# Tuning an antibody against a cyclophilin-like domain

Our target is a bacterial cyclophilin TM1367-like domain-containing protein: MGAPISVELGIIALSGKLNDTLAAKQLELQLPLDITMTRWGDEYYGTLLPPLGEISGEEREVLEVGEIAYWSPGDALCIFFGPTPASQGDEPRAASPVIPLGKVAGDWDALRSFGAKIGAHFSLRKGPVDLEA

Our starting antibody Fv, numbered sequentially along each chain: VH: EVQLQESGPSLVKPSQTLSLTCSVTGDSVTSGVWSWIRKFPGNKLEYMGYISSGGRTNYHPSLKSRISITRDTSKNQYYLQLNSVTTEDTATYYCARGNFEYWGQGTSVTVSS VL: DIVLTQSPATLSVTPGDSVSLSCRASQSIIRGLHWYQQKSHESPRLLIKYASQSVSGIPSRFSGSGSGTDFTLSINSVETEDFGMYFCQQVYDDLFTFGGGTKLEIK

Every structure and outcome here comes from computer prediction, and real binding may differ.

## Step 1: H:Val33Ile/L:Arg31Lys

H: and L: mark the antibody's heavy and light chains; unprefixed residues are the target's. H:Val33, in CDR-H1, rests on Ile11, while L:Arg31, in CDR-L1, grazes Ser113.

This pair is likely a setback, so the starting design remains our baseline. No reliable pose emerges to tell us why such conservative swaps cost anything.

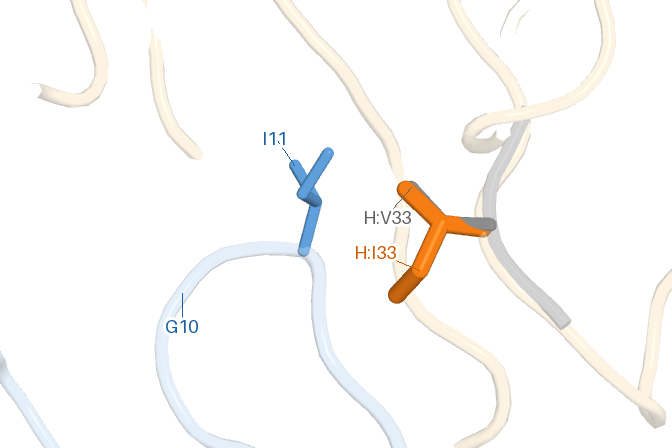
H:Val33Ile near Gly10 and Ile11, with the old side chain gray, the new one orange and target residues blue. Here and below, any dashes link polar atoms that lie close in one sampled model; some don't hold up in repeat predictions, and the text doesn't count them.

## Step 2: L:Arg31Phe/L:Phe96Leu

Again we change the arginine beside Ser113, now along with L:Phe96, which sits against Ile11 from CDR-L3.

The combination appears strongly detrimental to predicted binding, and we drop it. The complex is uncertain, but leucine may cover Ile11 less well than a broad ring does.

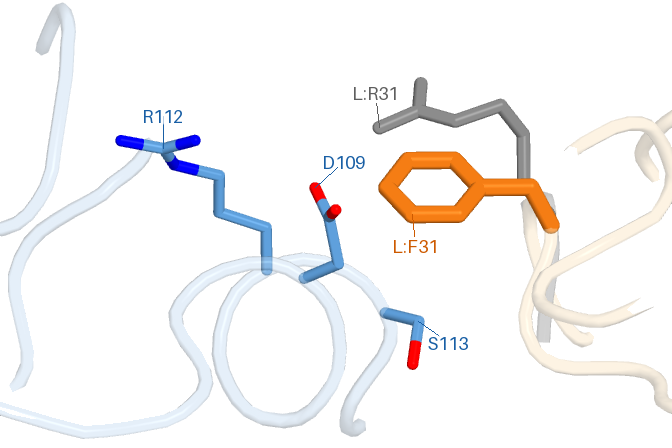
L:Arg31Phe with Asp109, Arg112 and Ser113.

## Step 3: L:Tyr50Phe/L:Tyr92Ser

L:Tyr50, in CDR-L2, hydrogen-bonds to Asp107 and lies against helix residues Asp109, Ala110 and Ser113. L:Tyr92, in CDR-L3, covers Phe114 and Gly115, pairing its backbone with Gly115's.

I'd call this a heavy loser for predicted binding. The baseline stands. We get no trustworthy pose, and either the missing hydroxyl at L:50 or the missing ring at L:92 could be responsible.

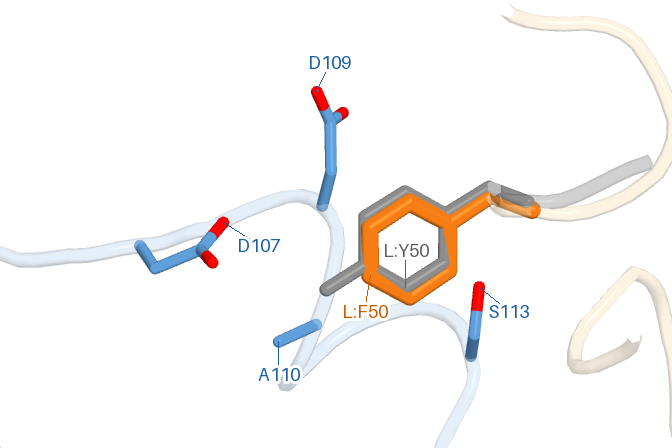
L:Tyr50Phe with Asp107, Asp109, Ala110 and Ser113.

## Step 4: H:Ser52Leu/L:Tyr50Phe/L:Val91Tyr

Alongside the same L:Tyr50 swap, we replace H:Ser52, a CDR-H2 hydrogen-bond partner of Glu8, and L:Val91, which brushes Ser113 and Phe114.

When these enter the baseline, predicted binding is greatly weakened, so we discard them. The placement is unresolved; I suspect lost hydrogen bonds, or crowding by the new tyrosine.

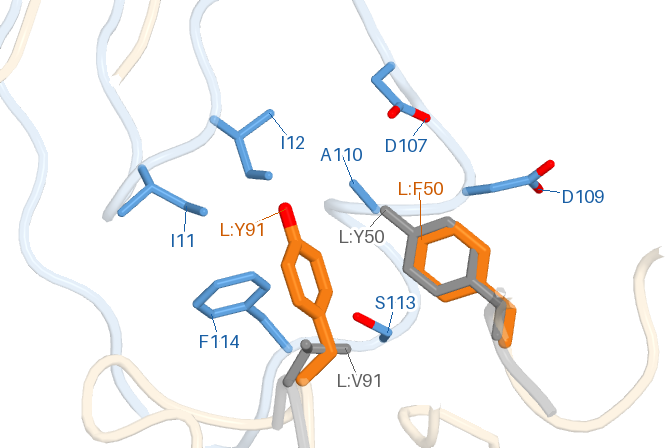
L:Tyr50Phe/L:Val91Tyr with Ile11, Asp107, Ala110, Ser113 and Phe114.

## Step 5: L:Gly32Gln/L:Tyr50Ser

L:Gly32 lies just within reach of Ser113, the same helix residue that L:Tyr50 leans on.

When this pair is modeled, the complex is sharply destabilized, and we keep neither swap. With no dependable structure, I can only suggest that serine leaves the helix uncovered, or that glutamine needs more room than glycine's spot offers.

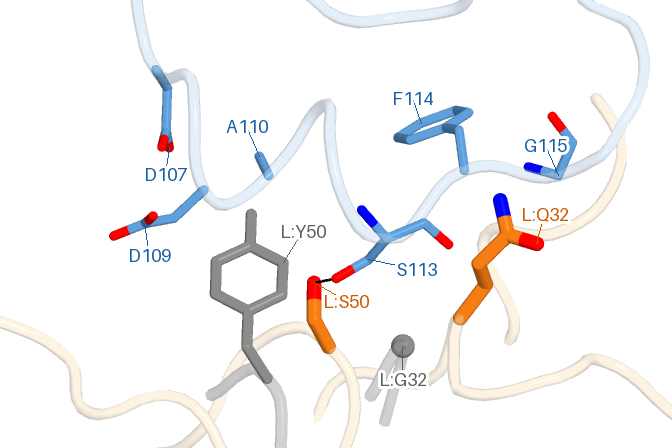
L:Gly32Gln/L:Tyr50Ser with Asp107, Ala110, Ser113 and Phe114.

## Step 6: H:Ser53Tyr/L:Phe96Leu

H:Ser53 is another CDR-H2 serine bonded to Glu8, and L:Phe96 is our ring against Ile11.

This is likely a major setback, and the baseline holds. The binder finds no clear position. Tyrosine may be too long to reproduce serine's bond, though the leucine could explain everything.

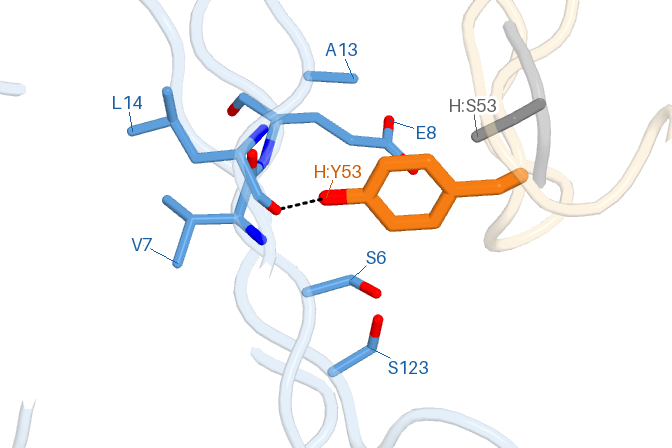
H:Ser53Tyr with Ser6, Glu8, Ala13 and Ser123.

## Step 7: H:Phe100Met/L:Tyr50Glu

H:Phe100 reaches Ile11 from CDR-H3, while L:Tyr50 sits by Asp107 and Asp109.

These swaps appear very detrimental to binding in the model, so we leave them behind. The pose is unreliable, but glutamate would plausibly be repelled by those aspartates, and flexible methionine may fit Ile11 less snugly.

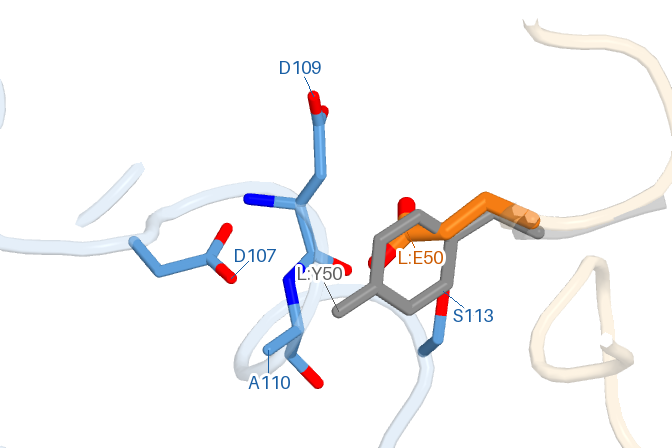
L:Tyr50Glu laid onto the baseline's pose, with Asp107, Asp109, Ala110 and Ser113.

## Step 8: H:Ser53Arg/L:Phe96Leu

We return to the serine on Glu8 and the phenylalanine on Ile11.

I'd call this a big loser for expected binding, and it goes too. Arginine could pair with Glu8, but no convincing complex forms. L:Phe96Leu now features in three large losses, making it a suspect, though never tested alone.

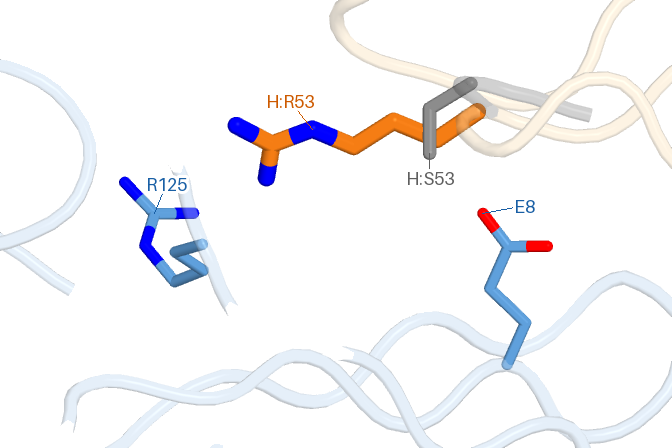
H:Ser53Arg laid onto the baseline's pose, with Glu8 and Arg125.

## Step 9: H:Asn99Gly/L:Gln53Arg

H:Asn99, in CDR-H3, has no lasting contact with the target. L:Gln53, in CDR-L2, hydrogen-bonds to Asp109.

With these in the baseline, predicted binding improves, and we carry both forward. L:Arg53 forms a salt bridge with Asp107, so positive charge probably suits this acidic patch. H:Gly99 stays out of contact, but might help by reshaping its loop. Elsewhere, L:Ile30 settles on Ser113, and Glu8 trades bonds to H:Ser52 and H:Gly54 for one to H:Ser53's backbone.

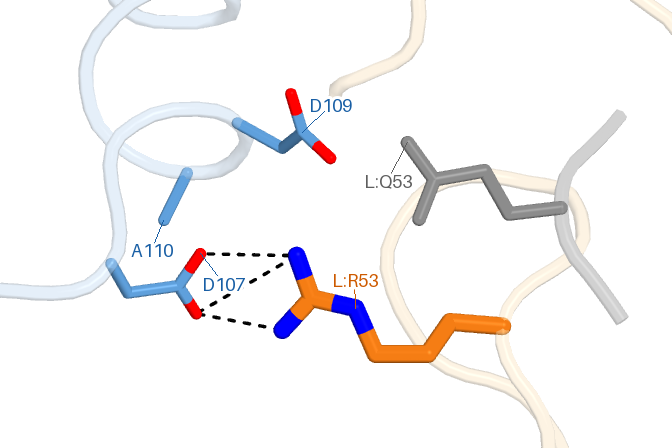
L:Gln53Arg with Asp107, Asp109 and Ala110.

## Step 10: H:Thr30Pro/L:Tyr92Phe

H:Thr30, in CDR-H1, makes no consistent contact. L:Tyr92 holds Phe114 and Gly115.

Once we model this pair, the complex is severely destabilized, so step 9 remains the baseline. There is no firm pose to interpret. Phenylalanine keeps the ring, so perhaps the hydroxyl matters, or proline distorts CDR-H1.

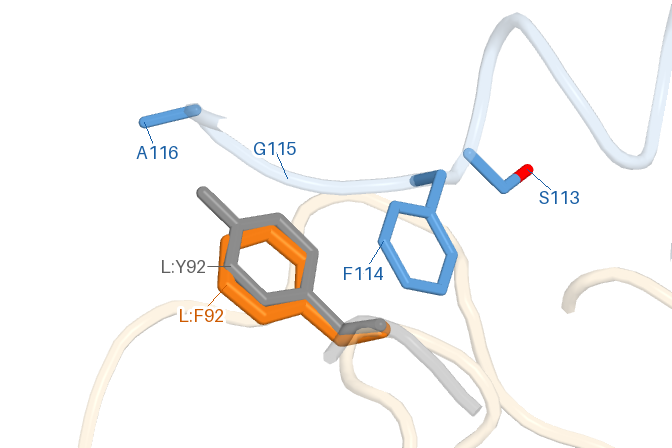
L:Tyr92Phe with Ser113, Phe114, Gly115 and Ala116.

## Step 11: H:Arg56Trp/L:Val55Leu

H:Arg56, in CDR-H2, makes salt bridges with Glu8 and Asp34 and lies against Asp34 and His121. L:Val55, in CDR-L2, has no steady partner on the target.

This is likely an improvement, and it becomes the baseline. H:Trp56 spreads over Asp34, Gly119, Ala120 and His121, while L:Leu55 remains off the interface. My reading is that a broad ring on these strands outweighs salt bridges that compete with water, although the leucine may contribute indirectly.

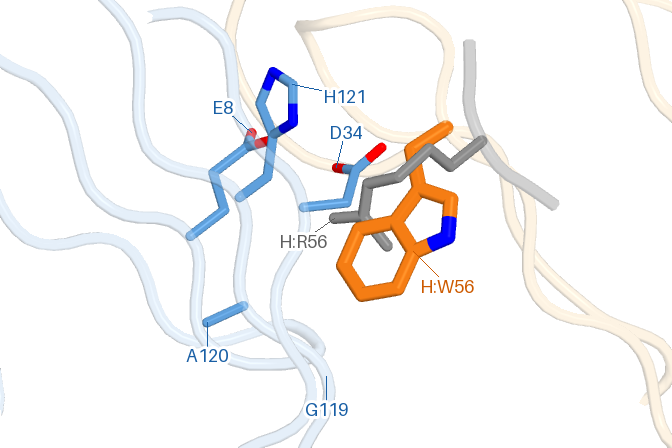
H:Arg56Trp with Glu8, Asp34, Gly119, Ala120 and His121.

## Step 12: H:Val33Leu/H:Ser52Asn/L:Ile29Leu

In the current baseline, H:Val33 touches Ile11, H:Ser52 again bonds to Glu8, and L:Ile29 skims Ser113.

The trio appears beneficial to predicted binding, so we adopt it. The pose shifts: H:Leu33 meets Gly10, H:Asn52 lightly touches Asp34 and His121, and L:Leu29 still skims Ser113. H:Gly32's backbone takes over from H:Ser53's on Glu8, and L:Val91 gains Ile11 as H:Tyr50 lets go of Gly10 and Ile11.

The gain may come from this overall reseating. Isoleucine at H:33 was part of a loss, so branching could matter, but the accompanying swaps differ.

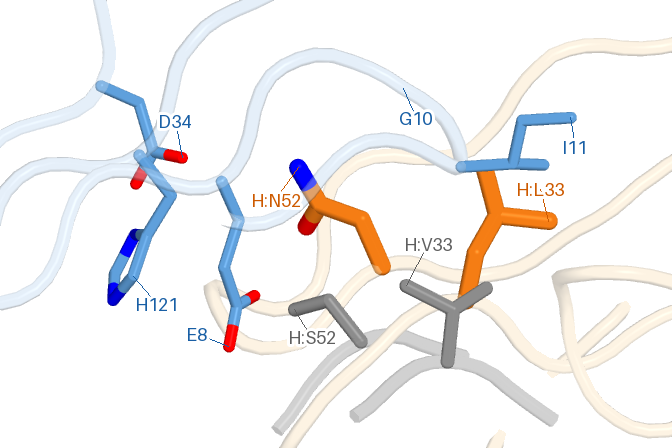
H:Val33Leu/H:Ser52Asn with Glu8, Gly10, Ile11, Asp34 and His121.

## Step 13: L:Arg53Tyr/L:Tyr92Asp

Here we replace the arginine paired with Asp107 and the tyrosine covering Phe114 and Gly115.

I'd call this a serious loser for modeled binding, and we stay with step 12. The antibody docks differently, with L:Tyr53 making no stable contact and L:Asp92's backbone bonding to Tyr45. Removing two anchors together probably undoes the original pose.

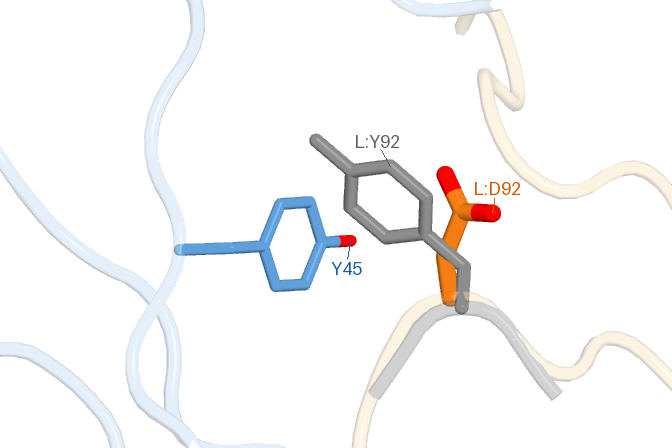
L:Tyr92Asp with Tyr45, the baseline binder laid onto the variant's pose.

## Step 14: L:Ile30Val/L:Arg31Ser

Both of these CDR-L1 residues now meet Ser113, L:Ile30 by packing and L:Arg31 through a backbone hydrogen bond.

Introducing them improves predicted binding, giving us a new baseline. Valine and serine keep those same contacts, so the contacts don't explain the gain. Smaller side chains may simply sit more easily beside the helix.

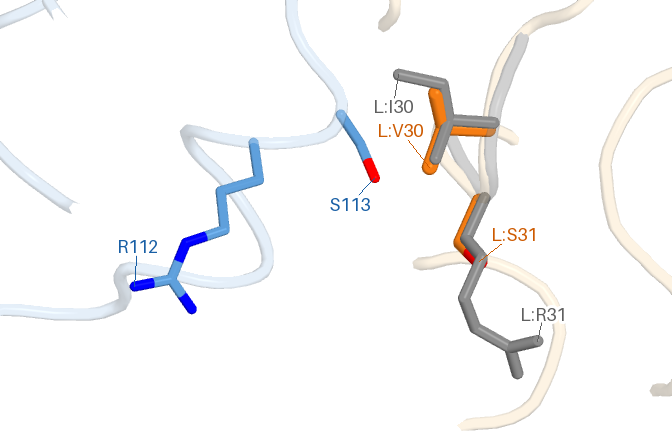
L:Ile30Val/L:Arg31Ser with Arg112 and Ser113.

## Step 15: H:Ser31Lys/L:Ser31His

H:Ser31, in CDR-H1, only grazes Glu8, while L:Ser31 bonds to Ser113 through its backbone.

When these are modeled, the complex is greatly destabilized, and we reject them. Both positions keep their contacts, but the pose shifts and H:Asn52 loses a hydrogen bond it has formed with Asp34. Added bulk at either site may nudge the antibody out of place.

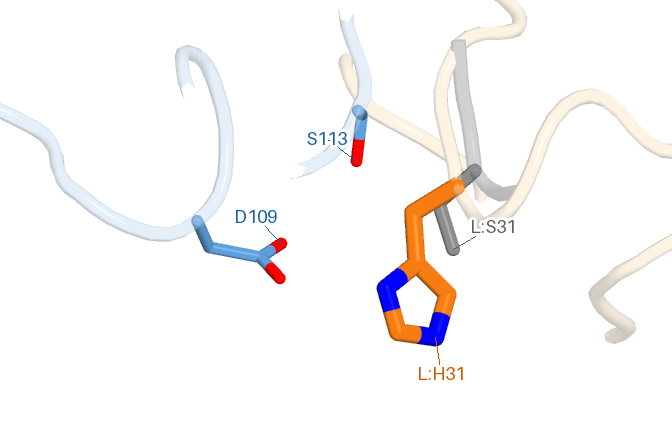
L:Ser31His with Asp109 and Ser113.

## What this target wants

Our best design comes from step 14 and carries the swaps from steps 9, 11, 12 and 14. Its interface is confidently modeled, and it is predicted to bind far better than the start.

Its sequence: VH: EVQLQESGPSLVKPSQTLSLTCSVTGDSVTSGLWSWIRKFPGNKLEYMGYINSGGWTNYHPSLKSRISITRDTSKNQYYLQLNSVTTEDTATYYCARGGFEYWGQGTSVTVSS VL: DIVLTQSPATLSVTPGDSVSLSCRASQSLVSGLHWYQQKSHESPRLLIKYASRSLSGIPSRFSGSGSGTDFTLSINSVETEDFGMYFCQQVYDDLFTFGGGTKLEIK

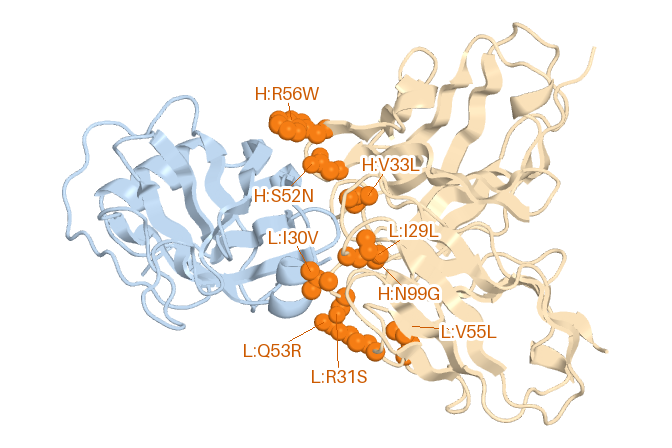
The final complex, target pale blue and binder pale orange, with side chains that differ from the start as orange spheres.

So what do the predictions favor? First, a hydrophobic cradle for Ile11, built from H:Leu33, H:Phe100, L:Val91 and L:Phe96.

On the strands, they favor a broad aromatic at H:56, where tryptophan ends up against Asp34 and Ile35. Compact polar groups supply the hydrogen bonds: H:Asn52 to Asp34, and H:Ser53 and H:Gly32's backbone to Glu8.

Around the helix, they favor positive charge at L:53 for Asp107, tyrosine at L:50 against Ala110, and small residues at L:30 and L:31 beside Ser113. L:Tyr92 holds the adjoining Phe114 and Gly115 with packing and a backbone bond.

They argue against replacing either of those tyrosines, giving up the rings on Ile11, adding negative charge near Asp107 and Asp109, or putting bulk at H:53 or L:31. Every swap here comes with at least one other, so treat each single-position lesson as an inference.